# Side-chain swaps in a minibinder against a fatty acid-binding protein

The target was a muscle fatty acid-binding protein from the Sciaridae, a member of a family of small lipid carriers.

Target sequence: MTLEPFLNKKYKLYRTENSVELMDLMDLTGIKRKVASSLSATVQLVRNGDKYTLKTRHLILRTNQTFKLGEEKNVTTGDGRKVKNEFTIDGNKLTEKQIGEIALTIVREFSDEEMIQTYYCENVVSKGFFNVMKK

The binder was a 72-residue miniprotein with three helices and a strand.

Starting sequence: NDGLTDEELAAKTEILADRINRLARLISDEGNQMSFDKKEMIKMALKGEYSFLEKLHEYLKPLYEKQKAEKQ

Predicted structure:
């Protein structure tokens, strides 16, 4: 498992690119946009057996996504979309594919010092850059 | 705001936060759990953002109702 070195590390958002363009494309307005645009986001990946949990923390919003690799699951996203969701691993990259009215792919590339979260939606590419939090 | 002390506003906000988190639990399932930080919501209210929390509550209601209808 190539993600083992990165388990349990907390990654804190410090910079984004094209996030407004992505939110415009996804028609995120009002309350949805305020929640999505929080600058205090953290991400942590943990594992228990063959299940992973991706813990995302925003200013007020806390989410835990629990998944098995390669397993498609019907979920309702935090912004209310109904999607089929699947996580896969390739090297140090965790790929999340959401299939629904809008197709969204999220690639999380982990390293010892940072994690880069890239959103692909139609012709828009948006990135979040996270630093490892030192304890 | 409304003539409430900070203590009174915090108590009012805790009630709203409990309602918000009740909806979050009802929307949540095994694979996707969602909650809202009560302490941070109270901080927001004390900084003048109580109305945002009311809007959040109104946003979550139809999400729950849509999800409930589709499970039936």
């Amino acid at each position: 498992m190539t993600l083992e070195p990165f388990l349990n590390k907390k990654y804190k958002l410090y910079r984004t690119e094209n996030s407004v363009e992505l939110m415009d494309l996804m028609d995120l307005t009002g309350i949805k946009r305020k929640v999505a645009s929080s600058l205090s986001a953290t991400v942590q990946l943990v594992r228990n057996g063959d299940k992973y949990t991706l813990k995302t923390r925003h200013l007020i919003l806390r989410t835990n996504q629990t998944f098995k690799l390669g397993e498609e699951k019907n979920v309702t996203t935090g912004d209310g979309r109904k999607v089929k969701n699947e996580f896969t691993i390739d090297g140090n990259k965790l790929t999340e594919k959401q299939i629904g009215e809008i197709a969204l792919t999220i690639v999380r590339e982990f390293s010892d010092e940072e994690m880069i979260q890239t959103y692909y939606c139609e012709n828009v590419v948006s990135k979040g850059f996270f630093n490892v939090m030192k304890k | 705001n409304d003539g409430l002390t900070d203590e009174e506003l915090a108590a009012k906000t805790e009630i709203l936060a409990d309602r918000i988190n009740r909806l979050a639990r009802l929307i949540s399932d095994e694979g996707n759990q969602m909650s809202f930080d009560k302490k941070e919501m109270i901080k927001m209210a004390l900084k003048g953002e109580y109305s945002f929390l009311e809007k959040l509550h109104e946003y979550l209601k139809p999400l729950y109702e849509k999800q409930k209808a589709e499970k039936q």

The site combined a helical patch (target Ile31, Lys32 and Lys34), a strand running from Leu61 to Thr66, the loop before it bearing Leu59 and Ile60, and a neighbouring stretch from Lys73 to Lys82. The binder's strand paired with the target's through backbone hydrogen bonds, while its second and third helices covered target Ile60 and Ile31.

All structures and outcomes here came from prediction, and none was measured in a laboratory. Each step swapped binder residues in the reference, meaning the best design up to then.

## Step 1: Asn32→Asp

With Asn32→Asp installed, the design was predicted to be a far inferior binder, and it was dropped. Asn32, on the binder's strand, had hydrogen-bonded to the backbone of target Thr76, whereas the variant could not be placed reliably. Aspartate adds a charge and cannot donate a hydrogen bond, either of which may have been costly here.

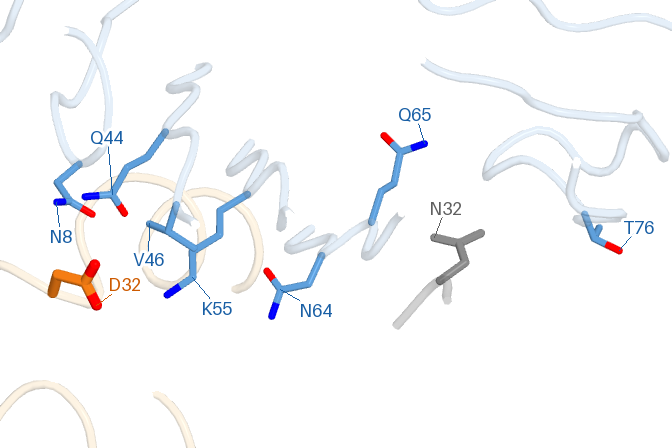
Asn32→Asp laid onto the earlier pose near target Asn64, Gln65 and Thr76, with the old side chain gray, the new one orange and target residues blue. Here and below, any dashes link polar atoms that lie close in one sampled model; the discussion ignores those that don't recur across predictions.

## Step 2: Ser35→Gln, Phe36→His and Gln67→Asp

Swapping in Ser35→Gln, Phe36→His and Gln67→Asp left a much weaker predicted binder, with no dependable pose, so the reference stood. Ser35 had paired with the backbone of target Arg62, Phe36 had lain against target Ile60 and Leu61, and Gln67 had grazed target Lys82. A polar histidine may have suited that greasy pair poorly, but the swaps could not be separated.

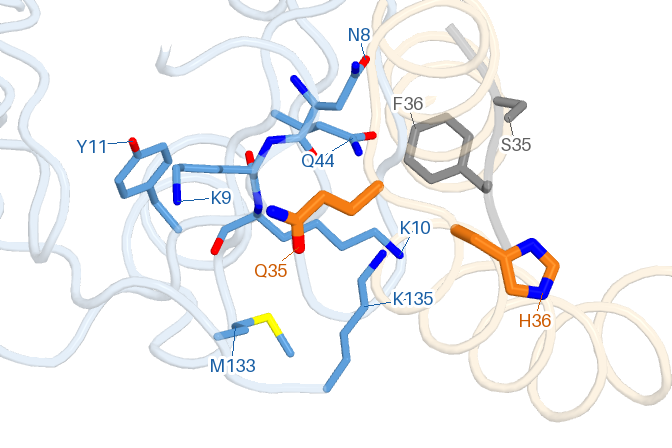
Ser35→Gln and Phe36→His laid onto the earlier pose, with target residues including Asn8, Lys9, Lys10 and Tyr11.

## Step 3: Met34→Leu and Leu63→Tyr

Met34→Leu with Leu63→Tyr probably impaired binding severely, according to the prediction, and neither was kept. Met34 on the strand had rested on target Leu61, and Leu63 in the third helix had just reached target Gly80. The variant had no trustworthy placement to show which swap did the harm.

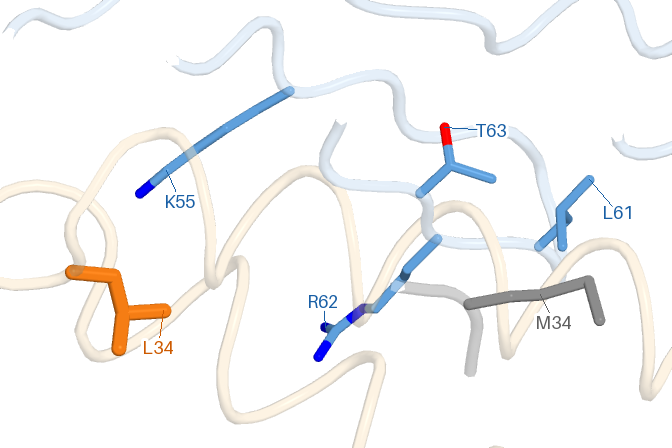
Met34→Leu laid onto the earlier pose beside target Leu61, Arg62 and Thr63.

## Step 4: Asn32→Val and Lys55→Glu

The variant with Asn32→Val and Lys55→Glu showed a predicted gain in affinity and became the reference. Val32 gave up the hydrogen bond to target Thr76 and nestled against target Gln65 and Val75. Position 55, in the third helix, stayed against target Ile31, although binder Glu49 lost its salt bridge to target Lys34. Valine favours strands, and glutamate may have suited the lysine-bearing patch, so either could have helped.

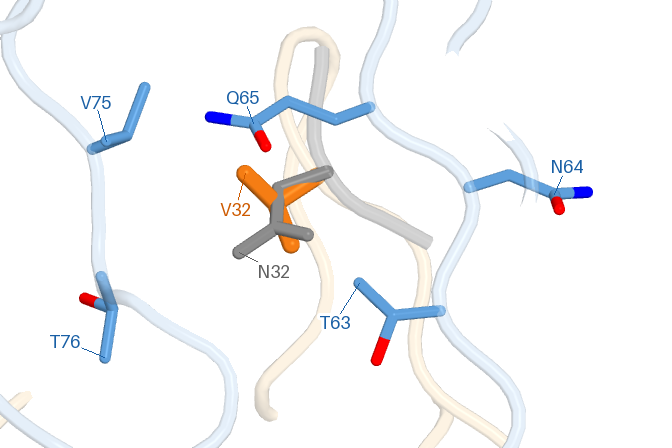
Asn32→Val with target Gln65, Val75 and Thr76.

## Step 5: Ser35→Gln and Phe36→Met

With Ser35→Gln and Phe36→Met in place, the modelled binder proved far inferior and was discarded. Gln35 kept the backbone pairing with target Arg62, and Met36 still met target Ile60 and Leu61, but binder Met44 lost Ile60. That hardly explained so large a drop. As in step 2, Gln35 arrived just as the phenyl ring at 36 left, so both remained suspects.

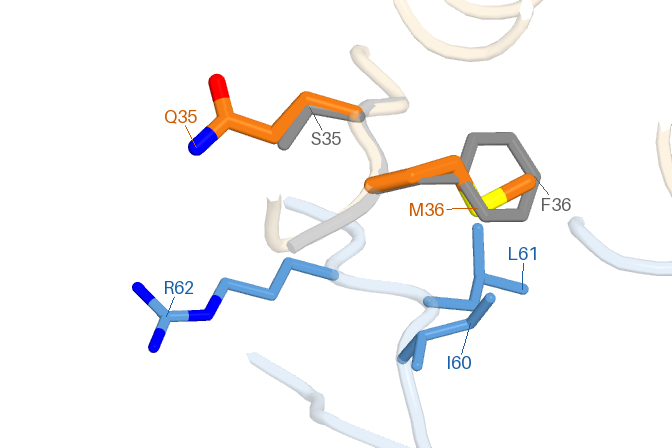
Ser35→Gln and Phe36→Met with target Ile60, Leu61 and Arg62.

## Step 6: Met34→Ile

Swapping in Met34→Ile gave a stronger predicted binder, which became the reference. The side chain moved from target Leu61 to Gly78. The binder's second helix also gained contacts, Glu40 with target Ile60 and Met44 with target Ile31 and Lys34. A compact, β-branched residue may have steadied the strand and let that helix settle closer.

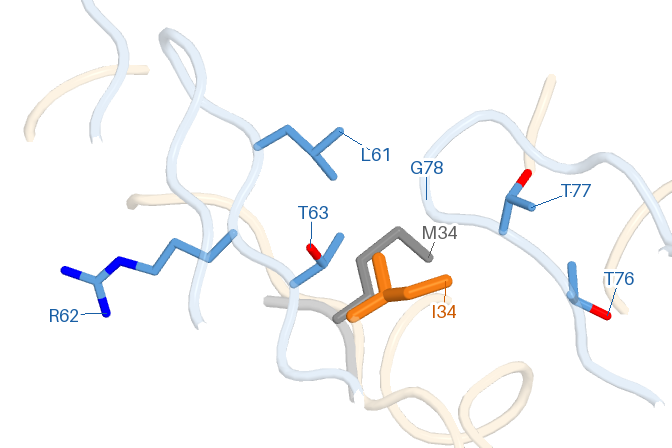
Met34→Ile with target Leu61, Thr63 and Gly78.

## Step 7: Ser35→Tyr

Ser35→Tyr made no appreciable difference to predicted binding and was not adopted. Tyrosine preserved the backbone hydrogen bond to target Arg62 and added side-chain contact with it, while binder Asp37 lost a salt bridge to target Arg57. Bulk alone was evidently tolerated at 35.

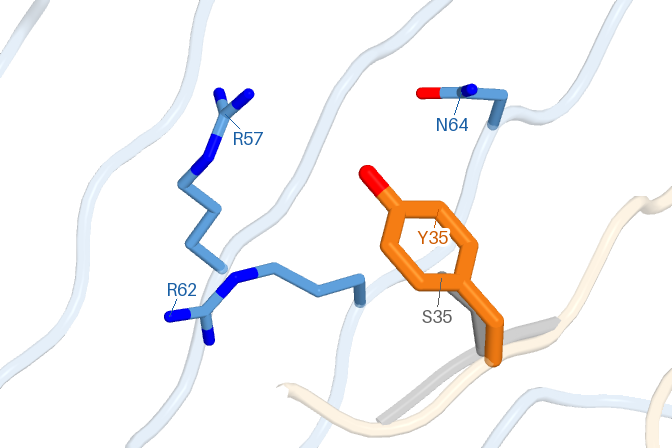
Ser35→Tyr with target Arg57, Arg62 and Asn64.

## Step 8: Phe36→Tyr

Phe36→Tyr left predicted affinity about level, and the reference stayed. Either ring lay against target Ile60 and Leu61, and the hydroxyl found no new partner. Binder Asp37 again lost its bridge to target Arg57, with little apparent cost.

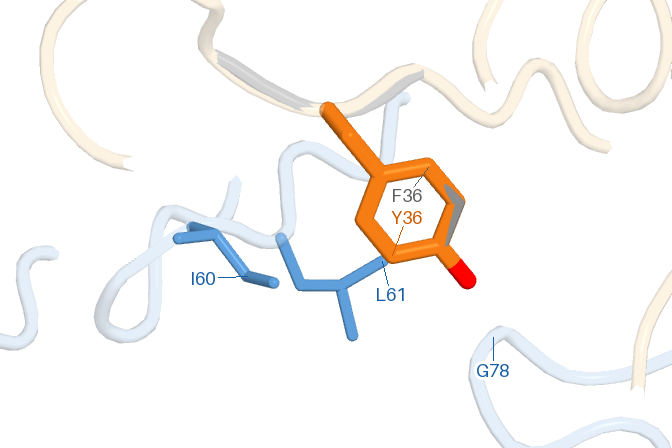
Phe36→Tyr with target Ile60, Leu61 and Gly78.

## Step 9: Gln67→Leu

With Gln67→Leu installed, the design was predicted to be an equivalent binder and was set aside. Both side chains only brushed target Thr76 from the third helix, so leucine probably had little surface to bury. Binder Val32 lost its contact with target Gln65.

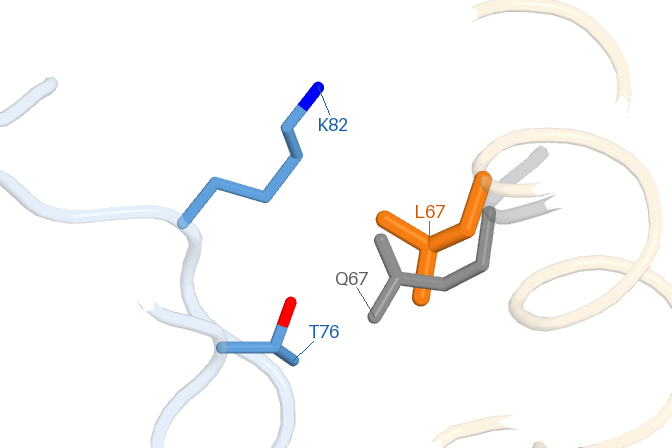
Gln67→Leu with target Thr76 and Lys82.

## Step 10: Leu46→Ile, Tyr59→Trp and Gln67→Leu

Swapping in Leu46→Ile, Tyr59→Trp and Gln67→Leu left an equally good binder in the model, and the reference held. Tyr59, in the third helix, had touched target Lys32 and hydrogen-bonded to the backbone of target Asp79. Tryptophan traded that bond for broader contact across Lys32, Asp79 and Gly80. Position 46 stayed off the interface and 67 at its margin, while binder Val32 lost target Gln65 and binder Asp37 lost target Arg57.

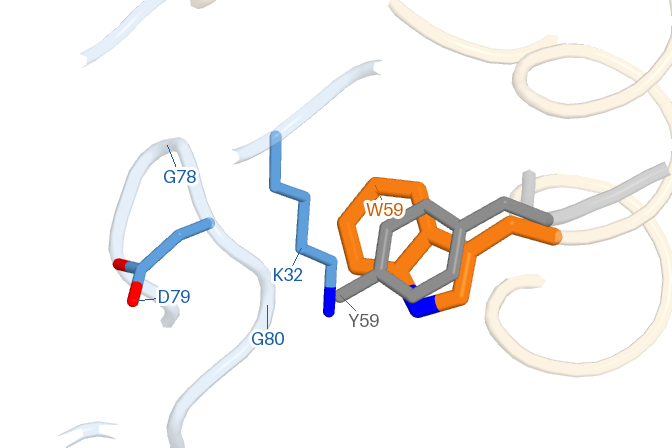
Tyr59→Trp with target Lys32, Asp79 and Gly80.

## Step 11: Leu56→Ile

Leu56→Ile was predicted to impair binding and was rejected. Leu56, in the third helix, had touched target Ile31. Isoleucine reached target Ile60 too, and binder Tyr59 gained Ile31. However, the second-helix contacts won in step 6 disappeared. Branching close to the helical backbone may have disturbed how the two helices sat together.

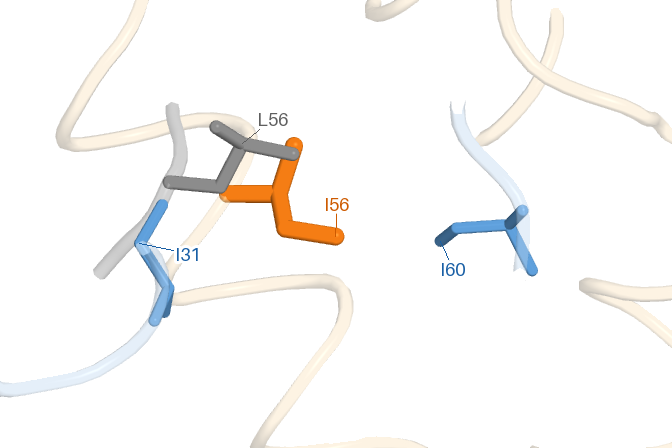
Leu56→Ile with target Ile31 and Ile60.

## Step 12: Glu55→Gln and Leu56→Ala

The Glu55→Gln and Leu56→Ala variant had about the same predicted affinity and was not kept. Gln55 retained glutamate's hydrogen bond to the backbone of target Ile31, and Ala56 still reached that residue. Contacts shifted elsewhere, with binder Met44 losing target Ile60 and binder Ile27 gaining target Thr76. Neither a charge at 55 nor bulk at 56 seemed essential.

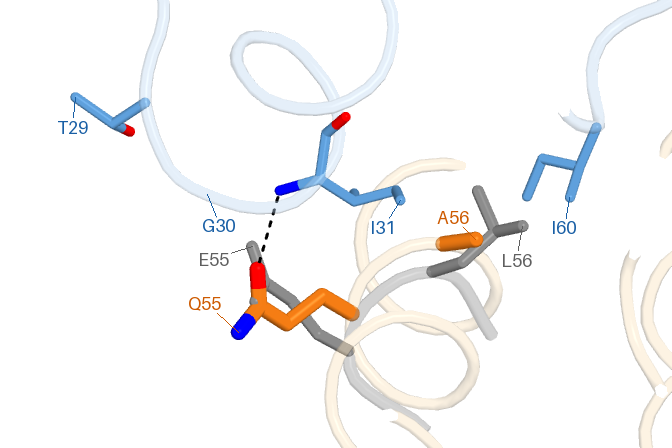
Glu55→Gln and Leu56→Ala with target Gly30, Ile31 and Ile60.

## Step 13: Phe36→Tyr, Tyr59→Trp and Pro62→Ala

With Phe36→Tyr, Tyr59→Trp and Pro62→Ala installed, the design was predicted to be superior and became the reference. Tyr36 stayed on target Ile60 and Leu61, and Trp59 again exchanged a hydrogen bond for coverage of target Lys32, Asp79 and Gly80. Position 62 had no lasting target contact, but removing proline may have regularized the third helix. Both aromatic swaps had appeared in neutral variants, which hinted at Ala62 or the combination without isolating either.

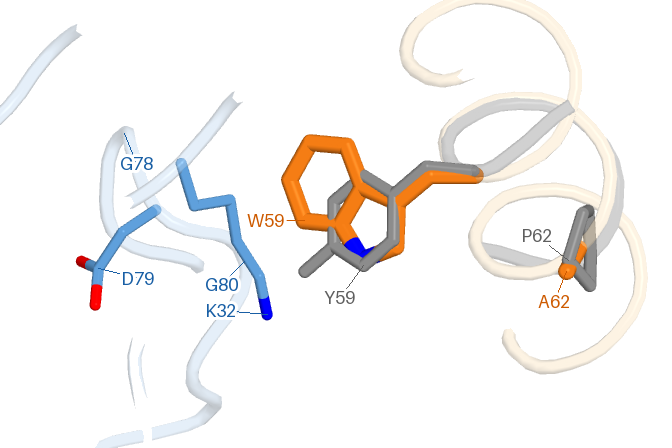
Tyr59→Trp and Pro62→Ala with target Lys32, Asp79 and Gly80.

## Step 14: Ser35→Thr, Glu49→Lys and Leu63→Met

Swapping in Ser35→Thr, Glu49→Lys and Leu63→Met left a weaker predicted binder, which was dropped. Thr35 kept the backbone pairing, and Met63 sat more firmly on target Gly80. Glu49 had regained its salt bridge to target Lys34 in the reference, and lysine broke it, though binder Glu55 took up that partner. Binder Ile34, Glu40 and Met44 also lost contacts, so charge reversal was only one possible cause.

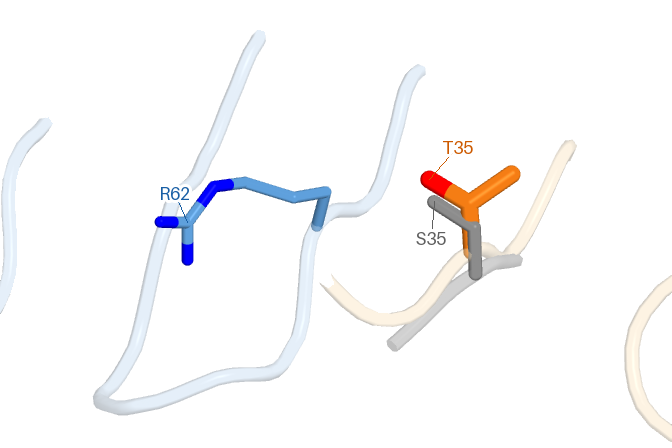
Ser35→Thr beside target Arg62.

## Step 15: Arg22→Glu and Tyr36→Phe

Arg22→Glu with Tyr36→Phe probably impaired binding, as modelled, and the reference remained. Position 22, in the first helix, had no persistent target contact, and Phe36 kept tyrosine's partners. Binder Asp37 and Phe52 gained target Ile60, while binder Val32, Glu40 and Met44 each lost contact elsewhere or at that same residue. These shifts did not clearly explain the loss, particularly as the two rings had been interchangeable in step 8.

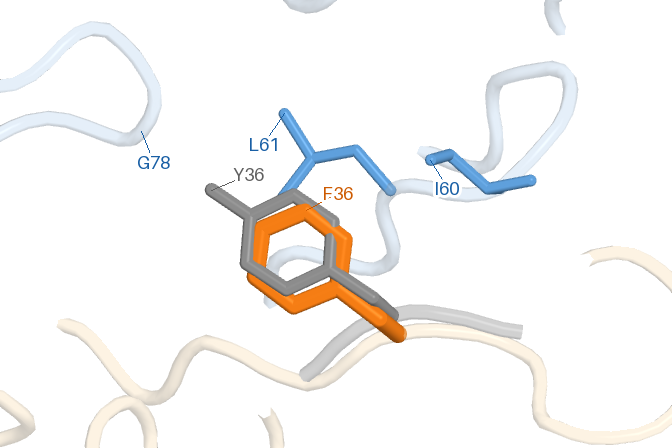
Tyr36→Phe with target Ile60, Leu61 and Gly78.

## Step 16: Thr5→Ser

Thr5→Ser gave essentially unchanged predicted affinity and was not retained. Neither residue engaged the target from this loop near the binder's N-terminus, so removing a methyl group had little to affect.

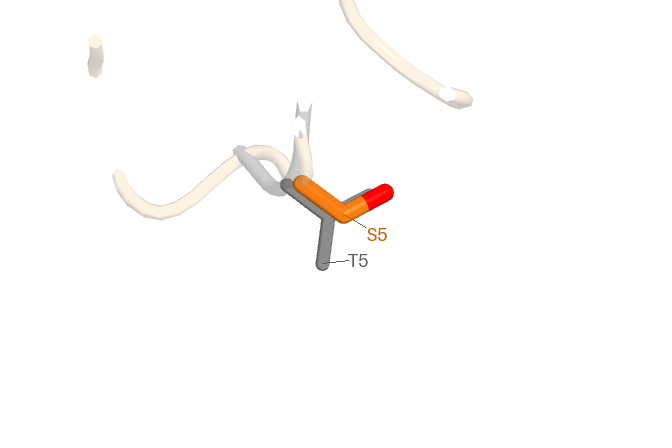
Thr5→Ser, with no target residue near enough to be drawn.

## Step 17: Glu55→Asp

With Glu55→Asp installed, the design was expected to bind about equally well, and the reference stayed. Glutamate had touched target Gly30 and Ile31 and hydrogen-bonded to the latter's backbone. The shorter aspartate lost all of this, suggesting those contacts contributed little.

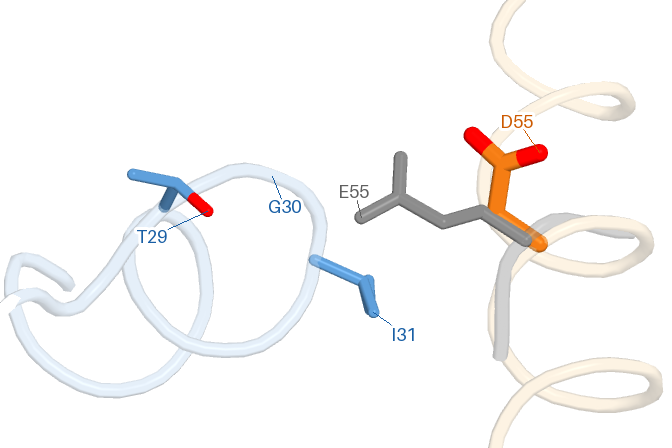
Glu55→Asp with target Thr29, Gly30 and Ile31.

## Step 18: Val32→Asn, Tyr36→Phe and Ala62→Pro

Swapping in Val32→Asn, Tyr36→Phe and Ala62→Pro left a weaker predicted binder, and these reversions were rejected. Asn32 recovered its hydrogen bond to target Thr76 but gave up target Gln65 and Val75, while positions 36 and 62 showed no change in contacts. Binder Ile34 lost target Gly78, and binder Gln67 lost a hydrogen bond to Thr76. The result fitted a preference for valine at 32, without singling it out.

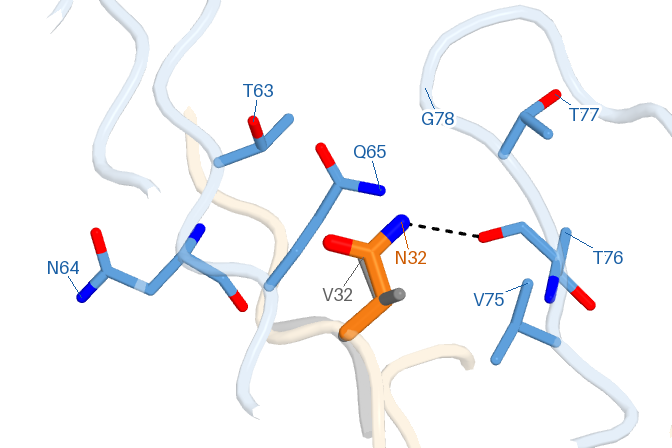
Val32→Asn with target Gln65, Val75 and Thr76.

## What the target wanted from a binder

The best design came from step 13 and carried Asn32→Val, Met34→Ile, Phe36→Tyr, Lys55→Glu, Tyr59→Trp and Pro62→Ala. It was predicted to bind far better than the start, with a confidently modelled interface.

Final sequence: NDGLTDEELAAKTEILADRINRLARLISDEGVQISYDKKEMIKMALKGEYSFLEELHEWLKALYEKQKAEKQ

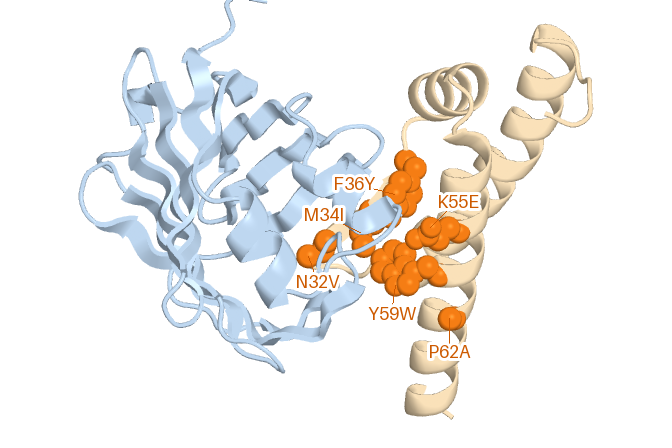
The whole final complex, with the target pale blue, the binder pale orange and the side chains that differ from the start as orange spheres.

The predictions favoured a binder strand whose residues 31, 33, 35 and 37 paired with the backbone of target Thr66, Asn64, Arg62 and Ile60. Between them, they favoured β-branched hydrophobic side chains at 32 and 34, and an aromatic ring at 36 over target Ile60 and Leu61. Only Ile34 earned its predicted gain as a lone swap.

Around the strand, the favoured design covered target Ile31 and Ile60 with binder Met41, Met44, Phe52 and Leu56, and spread Trp59 over target Lys32, Asp79 and Gly80, supported by a proline-free position 62. Binder Asp37 and Glu49 supplied acidic partners for target Arg62 and Lys34. Positions 5, 55 and 67 tolerated the single swaps tried.

The clearest things to avoid, by these predictions, were aspartate at 32 and isoleucine at 56. Gln35, His36, Met36, Leu34, Tyr63 and Lys49 in the binder also deserved caution, although each was seen only alongside other swaps.